# Editing a minibinder against a MarR family regulator

The target is a MarR family transcriptional regulator from Halobacteriales.

Target sequence: MSANSKRSDWDSVESLDWMLSVDDRLLTYFGKHGPGLCPEAAGMLGLHVSFAEKRCETLCDHGFLRKCNTRYHLTDIGQQYLDTDE

Starting minibinder sequence: SPLSDAQLRELIAKIAAQMKRQGLEPEETEVFAEHMIEDLFSKLGFSPEAIEEIKEGAQPLIEETIAELKAQ

A model of the two together, with the target as the first chain:
Amino acid sequence: MSANSKRSDWDSVESLDWMLSVDDRLLTYFGKHGPGLCPEAAGMLGLHVSFAEKRCETLCDHGFLRKCNTRYHLTDIGQQYLDTDE
Amino acid sequence: SPLSDAQLRELIAKIAAQMKRQGLEPEETEVFAEHMIEDLFSKLGFSPEAIEEIKEGAQPLIEETIAELKAQ
Repeated sequence: MSANSKRSDWDSVESLDWMLSVDDRLLTYFGKHGPGLCPEAAGMLGLHVSFAEKRCETLCDHGFLRKCNTRYHLTDIGQQYLDTDE
Repeated sequence: SPLSDAQLRELIAKIAAQMKRQGLEPEETEVFAEHMIEDLFSKLGFSPEAIEEIKEGAQPLIEETIAELKAQ
């Protein structure tokens, strides 16, 4: 990961107003368990699958997750988000 | 609205119960409720316009539910 990528994220004025606390739970799940299926994450977290899928798609749209062959992967931005604050 | 006031109240009460079972925060009520309304009524064959009317009719009840959940 380049220094320009980190500085670009740091300089972002993008608000996280869209983020729900359930999104933190999903990012934490994928950070802990590695790439996985959203229904599996939903089952472990006790969430409705269709709702969890919608949140995972939203996290992908904002660059926190990436979907590859039906599995969701935590991105470098997603990992940095989890590492920066409590 | 495609639903009566009584039907909307029953729908929102069930959604609130599902929120509690999932451990969702009161601030997540509107996003969750709108998702559940879209999911349910699209599968029942309602038009996008009818679904938007249902969501609009539900807004006062969603606000009441948020207030109730925060008071608990």

All structures and binding outcomes here are computed predictions that have not been tested by experiment.

1. Q22R pushes predicted binding sharply downward. In the starting design, Q22 of binder helix 1 rests against target L47 and H48 and hydrogen bonds to the backbone of H48, while its own backbone bonds to target R25. With arginine there, the binder has no reliable modeled placement. A longer, positively charged side chain probably cannot reproduce glutamine's close fit, and the starting design remains the current lead.

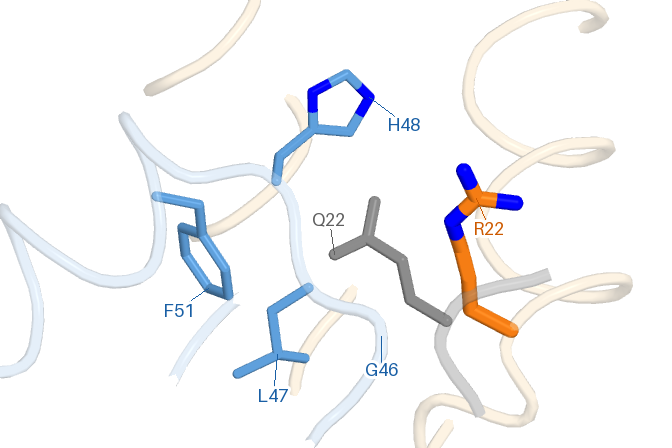
Q22R, laid onto the earlier design's pose near target G46, L47, H48 and F51, with the old side chain gray, the new one orange and target residues blue. These views use one predicted model apiece and draw its polar contacts as dashes; only those that persist from model to model count as bonds in the text.

2. For M36F, the predicted consequence for complex formation is a loss. M36, in binder helix 2, lies against target H48, whereas phenylalanine finds no lasting contact. Neighboring binder H35 also loses its hydrogen bond to the backbone of target S50. Flexible methionine may settle where a rigid ring cannot, and M36 stays.

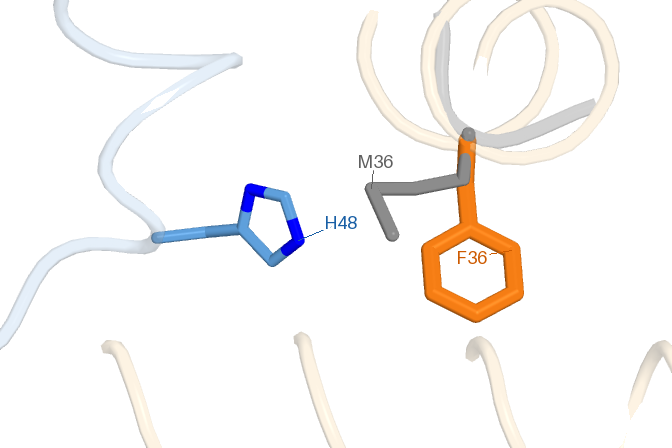
M36F on the binder, shown with target H48.

3. Introduce E28D and what you get is an improvement in predicted binding. Both acids at this helix 2 position hydrogen bond to the backbone of target S21 and V22, but aspartate nestles against target S21 instead of L20. Binder E25 also comes into contact with S21. Being one carbon shorter, aspartate may hold the same backbone groups while giving up less freedom of movement. This mutant becomes the current lead.

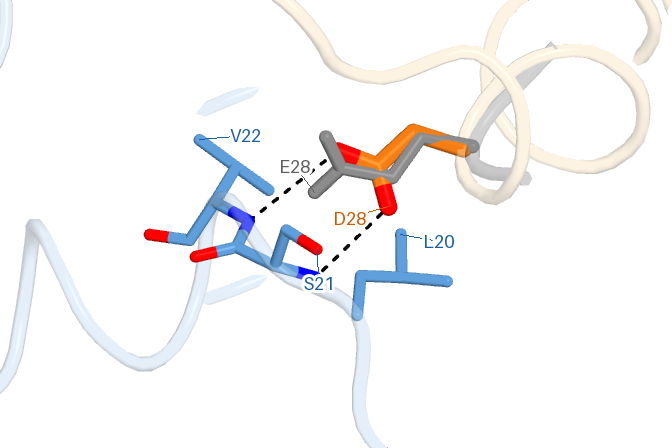
E28D beside target L20, S21 and V22, with the old binder laid onto the new pose.

4. The R21Q/V31E/H35F/L44A mutant is a keeper, predicted to bind the target better. In binder helix 2, E31 retains valine's contact with target L20 and adds salt bridges to target K54 and R55. F35 gives up histidine's hydrogen bonds to target S50 and F51, but still lies against both and reaches target H48. Binder D28 gains packing with target V22. Q21, in binder helix 1, only grazes target G46, and binder position 44 has no stable contact before or after. The new charge pairs are a plausible source of the gain, though no edit is isolated here. All four pass into the current lead.

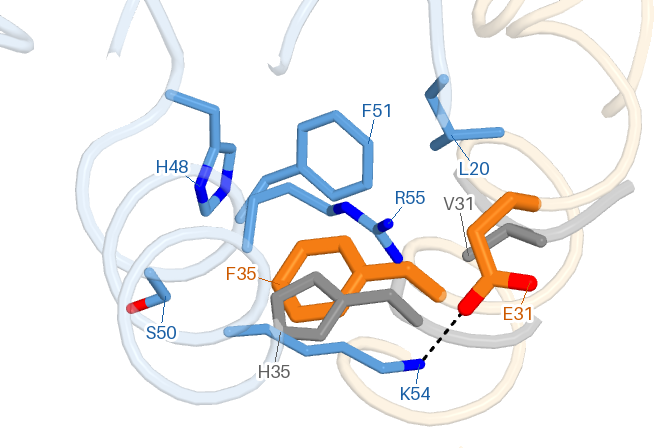
H35F and V31E with target L20, H48, S50, F51, K54 and R55.

5. With Q22L/L24M/F32L/F35M installed, the design is expected to be a far inferior binder. In the current lead, the binder's loop residue L24 and helix 2 residues F32 and F35 all touch target F51, while binder Q22 holds the target loop at L47 and H48. The mutant yields no trustworthy arrangement of the complex. Removing an amide and two aromatic rings may undo the fit across this patch, but the blame cannot be divided from this result alone. None of the edits is kept.

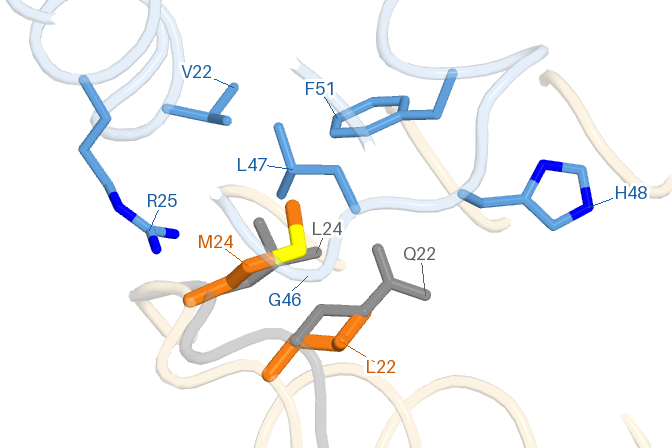
Q22L and L24M with target V22, R25, G46, L47, H48 and F51.

6. For L24Q/E25Q/E27Y/F35I, the computed verdict is strongly destabilizing for binding. Beforehand, binder L24 covers target V22 and F51, binder E25 touches target S21, and E27 in helix 2 forms a salt bridge with target R7. Binder F35 spans target H48, S50 and F51. The mutant's position is too uncertain to assign new contacts. A polar group at 24 and a branched side chain at 35 could both suit the surface around F51 poorly, although neither is tested alone. The current lead stands.

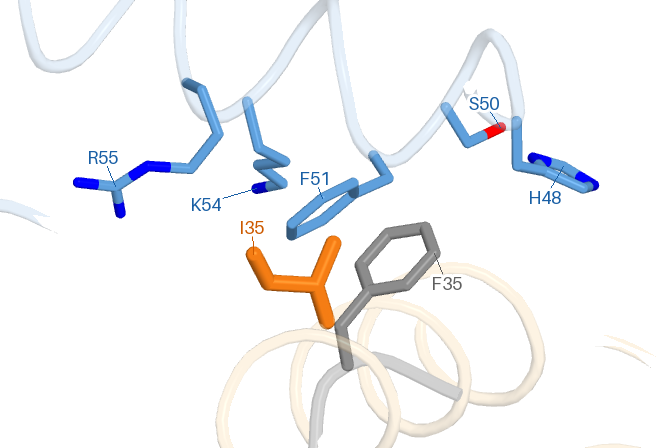
F35I with target H48, S50, F51, K54 and R55.

7. Q18M/Q22T/E27F/D28N drives predicted binding steeply downward. Q18, in binder helix 1, has no regular partner, but the other three residues make polar contacts: Q22 with target R25 and H48, E27 with target R7 and S21, and D28 with the backbone of target S21 and V22. No dependable complex emerges after the edits. Shortening residue 22 while removing two negative charges may disturb several attachment points at once, and the set is discarded.

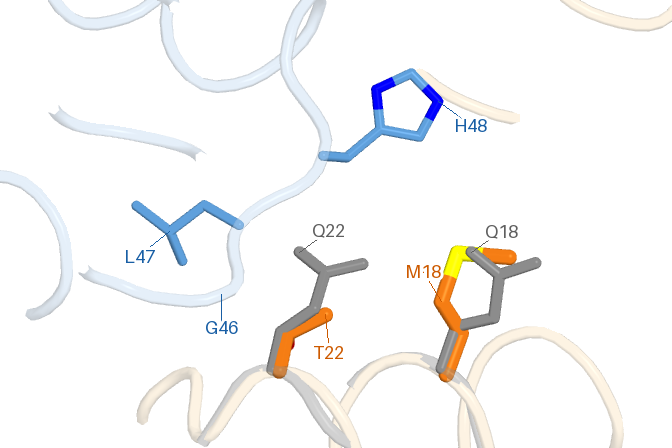
Q22T and Q18M, laid onto the earlier design's pose near target G46, L47 and H48.

8. The modeled consequence of F35Y is a loss in binding. The tyrosine in helix 2 hydrogen bonds to target S50 and stays against S50 and F51, but no longer leans on target H48. Binder Q18 and Q22 each gain a hydrogen bond to H48, so extra hydrogen bonds need not mean a better design. The contacts do not clearly explain the loss; perhaps the added hydroxyl makes the side chain too long for this site. F35 is retained.

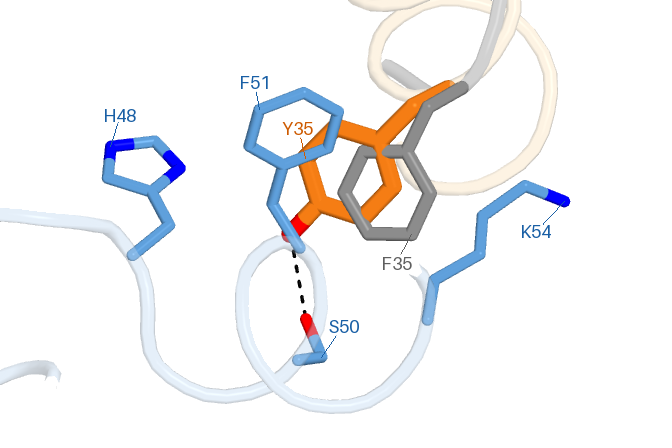
F35Y with target H48, S50, F51 and K54.

9. Introduce Q22L alone and you get a large decline in predicted binding. Glutamine both packs against the target's L47 and H48 loop and hydrogen bonds to its backbone, while the leucine mutant cannot be placed on the target with any certainty. Leucine is similar in size but has no amide, which suggests that bulk alone is insufficient here. This edit could by itself account for the result of mutant 5, and it is dropped.

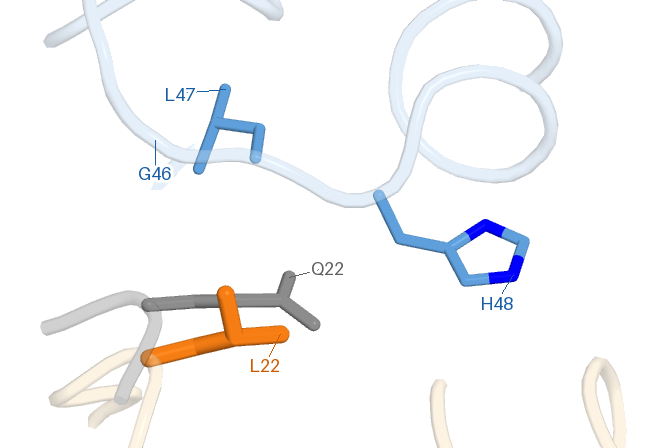
Q22L with target G46, L47 and H48.

10. The D39N mutant brings no gain and no loss in predicted binding. This residue in binder helix 2 only brushes target H48, whether it is aspartate or asparagine. Its charge seems to matter little at the rim of the interface, and the current lead keeps D39.

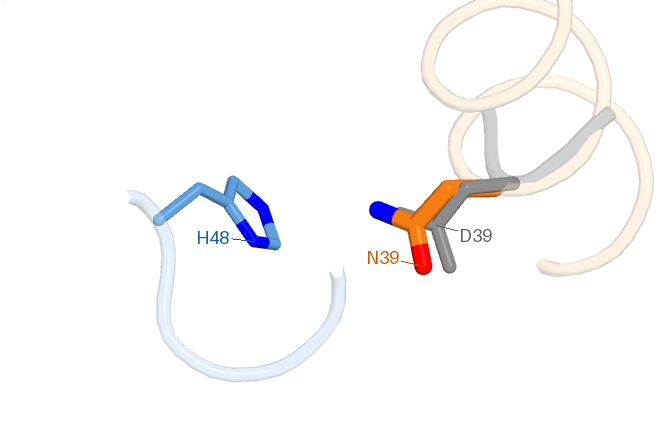
D39N on the binder, shown with target H48.

11. With L24M installed, the design is predicted to be an equivalent binder. Leucine in the binder loop touches target V22 and F51, and methionine keeps only F51. Meanwhile, binder D28 shifts its packing from target V22 to L20, and binder F35 picks up target K54. These small exchanges may balance out, suggesting some tolerance for another hydrophobic side chain at 24. The edit is not carried forward.

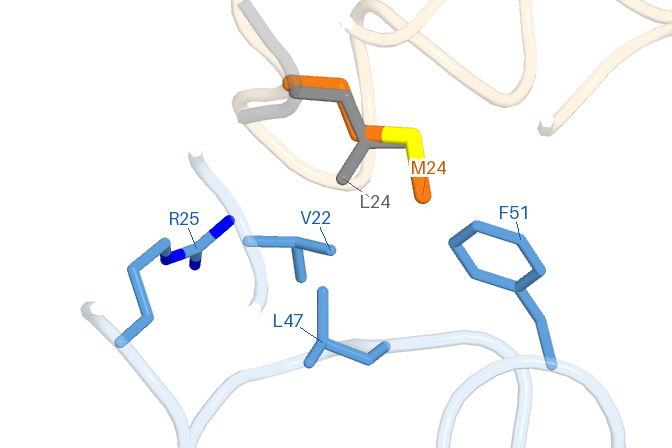
L24M with target V22, R25, L47 and F51.

12. For F35H, the computed verdict is neutral for binding. Restoring the original histidine gives up packing against target H48, but recovers hydrogen bonds to target S50 and the F51 backbone and adds contact with target K54. Both rings lie against S50 and F51, so either seems adequate. This hints that the gain in mutant 4 owes more to its other edits than to H35F. The current lead keeps F35.

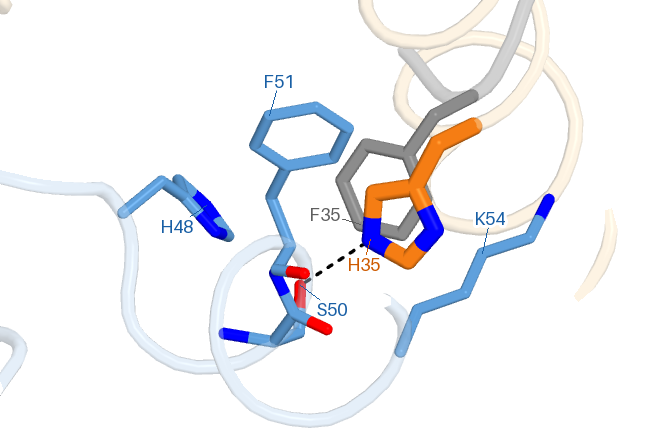
F35H with target H48, S50, F51 and K54.

13. F32L sends predicted binding far downward. F32, in binder helix 2, sits against target F51, and with leucine in its place the model finds no convincing bound arrangement. Leucine is also hydrophobic, so the reach and flat face of the aromatic ring are probably what count. Even a residue with a single packing partner can matter greatly, and F32 stays.

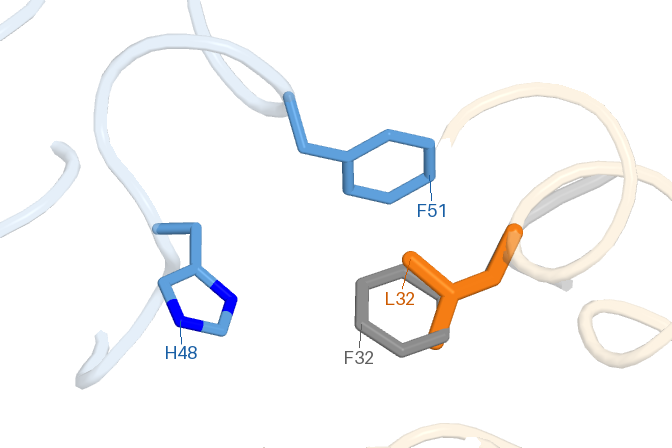
F32L with target H48 and F51.

14. For Q22H, the predicted effect on complex formation is a large loss. Histidine preserves the packing against target L47 and H48 and the hydrogen bond to the H48 backbone, but the bond from the binder's backbone to target R25 disappears. New contacts of binder F32 with target H48 and binder F35 with target K54 do not compensate. The contacts explain so large a drop only partly; the rigid ring may imitate glutamine at the cost of a poorer backbone position. Q22 is kept.

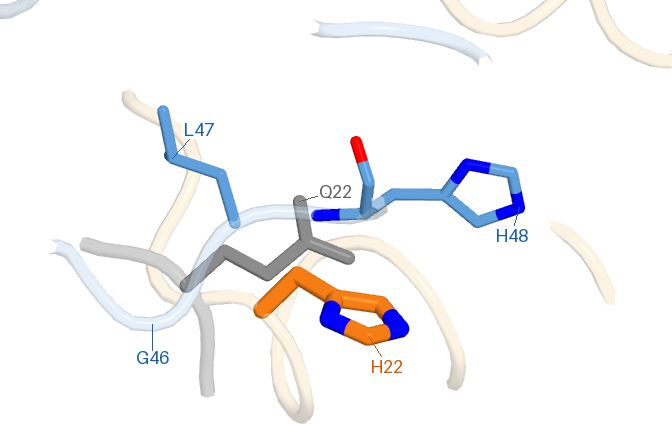
Q22H with target G46, L47 and H48.

15. Introduce E27Q and you get essentially no shift in predicted binding. Glutamate in binder helix 2 pairs with target R7, touches target S21 and hydrogen bonds to its backbone. Glutamine instead bonds to the backbone of target M19 and rests on target L20. The salt bridge appears replaceable, as is common when water competes for the charges. The current lead is unchanged.

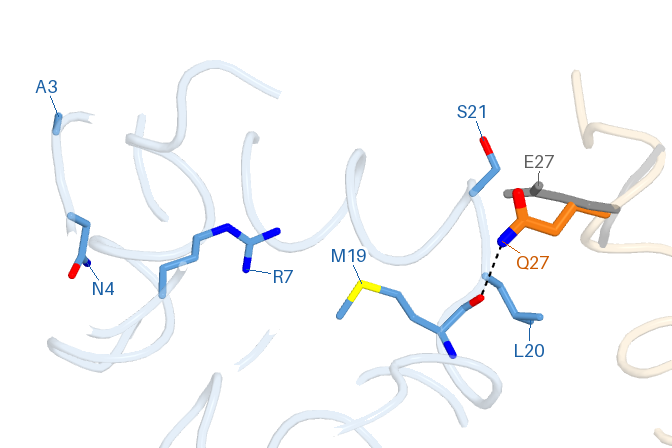
E27Q with target R7, M19, L20 and S21.

16. The E27L mutant is one to keep, with better predicted binding. Leucine gives up the salt bridge to target R7 and the contacts with target S21, and packs against target R7 and L20. Binder E25 gains a hydrogen bond to S21. The nonpolar side chain plausibly suits L20 and the hydrocarbon stem of R7, while E25 takes over a polar role. This mutant becomes the current lead.

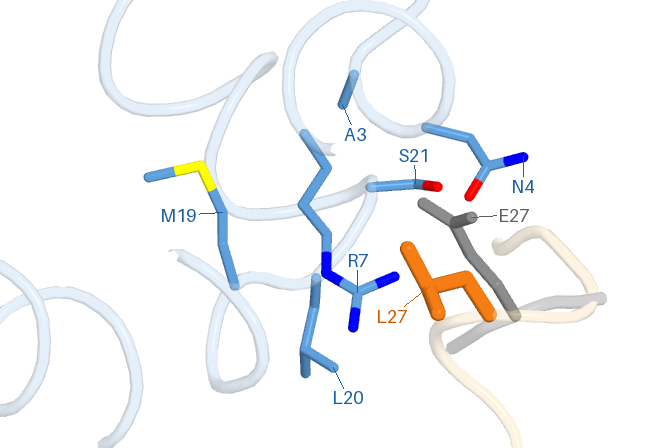
E27L with target R7, M19, L20 and S21.

The best design overall is mutant 16, which carries R21Q/E27L/E28D/V31E/H35F/L44A. It is predicted to bind far better than the starting design, and its interface is modeled with confidence.

Final sequence: SPLSDAQLRELIAKIAAQMKQQGLEPLDTEEFAEFMIEDLFSKAGFSPEAIEEIKEGAQPLIEETIAELKAQ

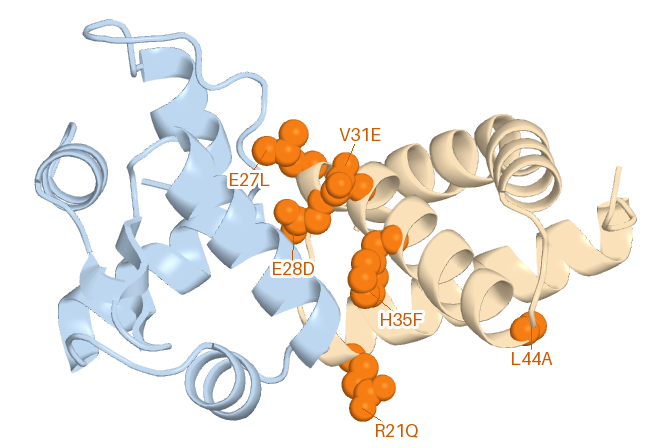
The whole final complex, with the target pale blue, the binder pale orange and side chains that differ from the start as orange spheres.

Against this target, the predictions favor a binder that keeps glutamine at 22, fitted to the target's L47 and H48 loop, with the binder backbone at 22 and 23 hydrogen bonded to target R25. Around target F51, they favor phenylalanine at binder position 32, a hydrophobic leucine or methionine at 24, and phenylalanine or histidine at 35.

Along the target's L20 to V22 stretch, the preferred binder residues are a short acid at 28 to engage the backbone and leucine at 27 to cover target L20 and R7, with E25 bonding to target S21. Glutamate at 31 complements target K54 and R55, although its benefit is seen only together with other edits.

The predictions most strongly disfavor replacing binder Q22 with arginine, leucine or histidine, or trading the F32 ring for leucine. They also count against tyrosine at 35 and phenylalanine at 36, where added bulk seems to spoil the fit.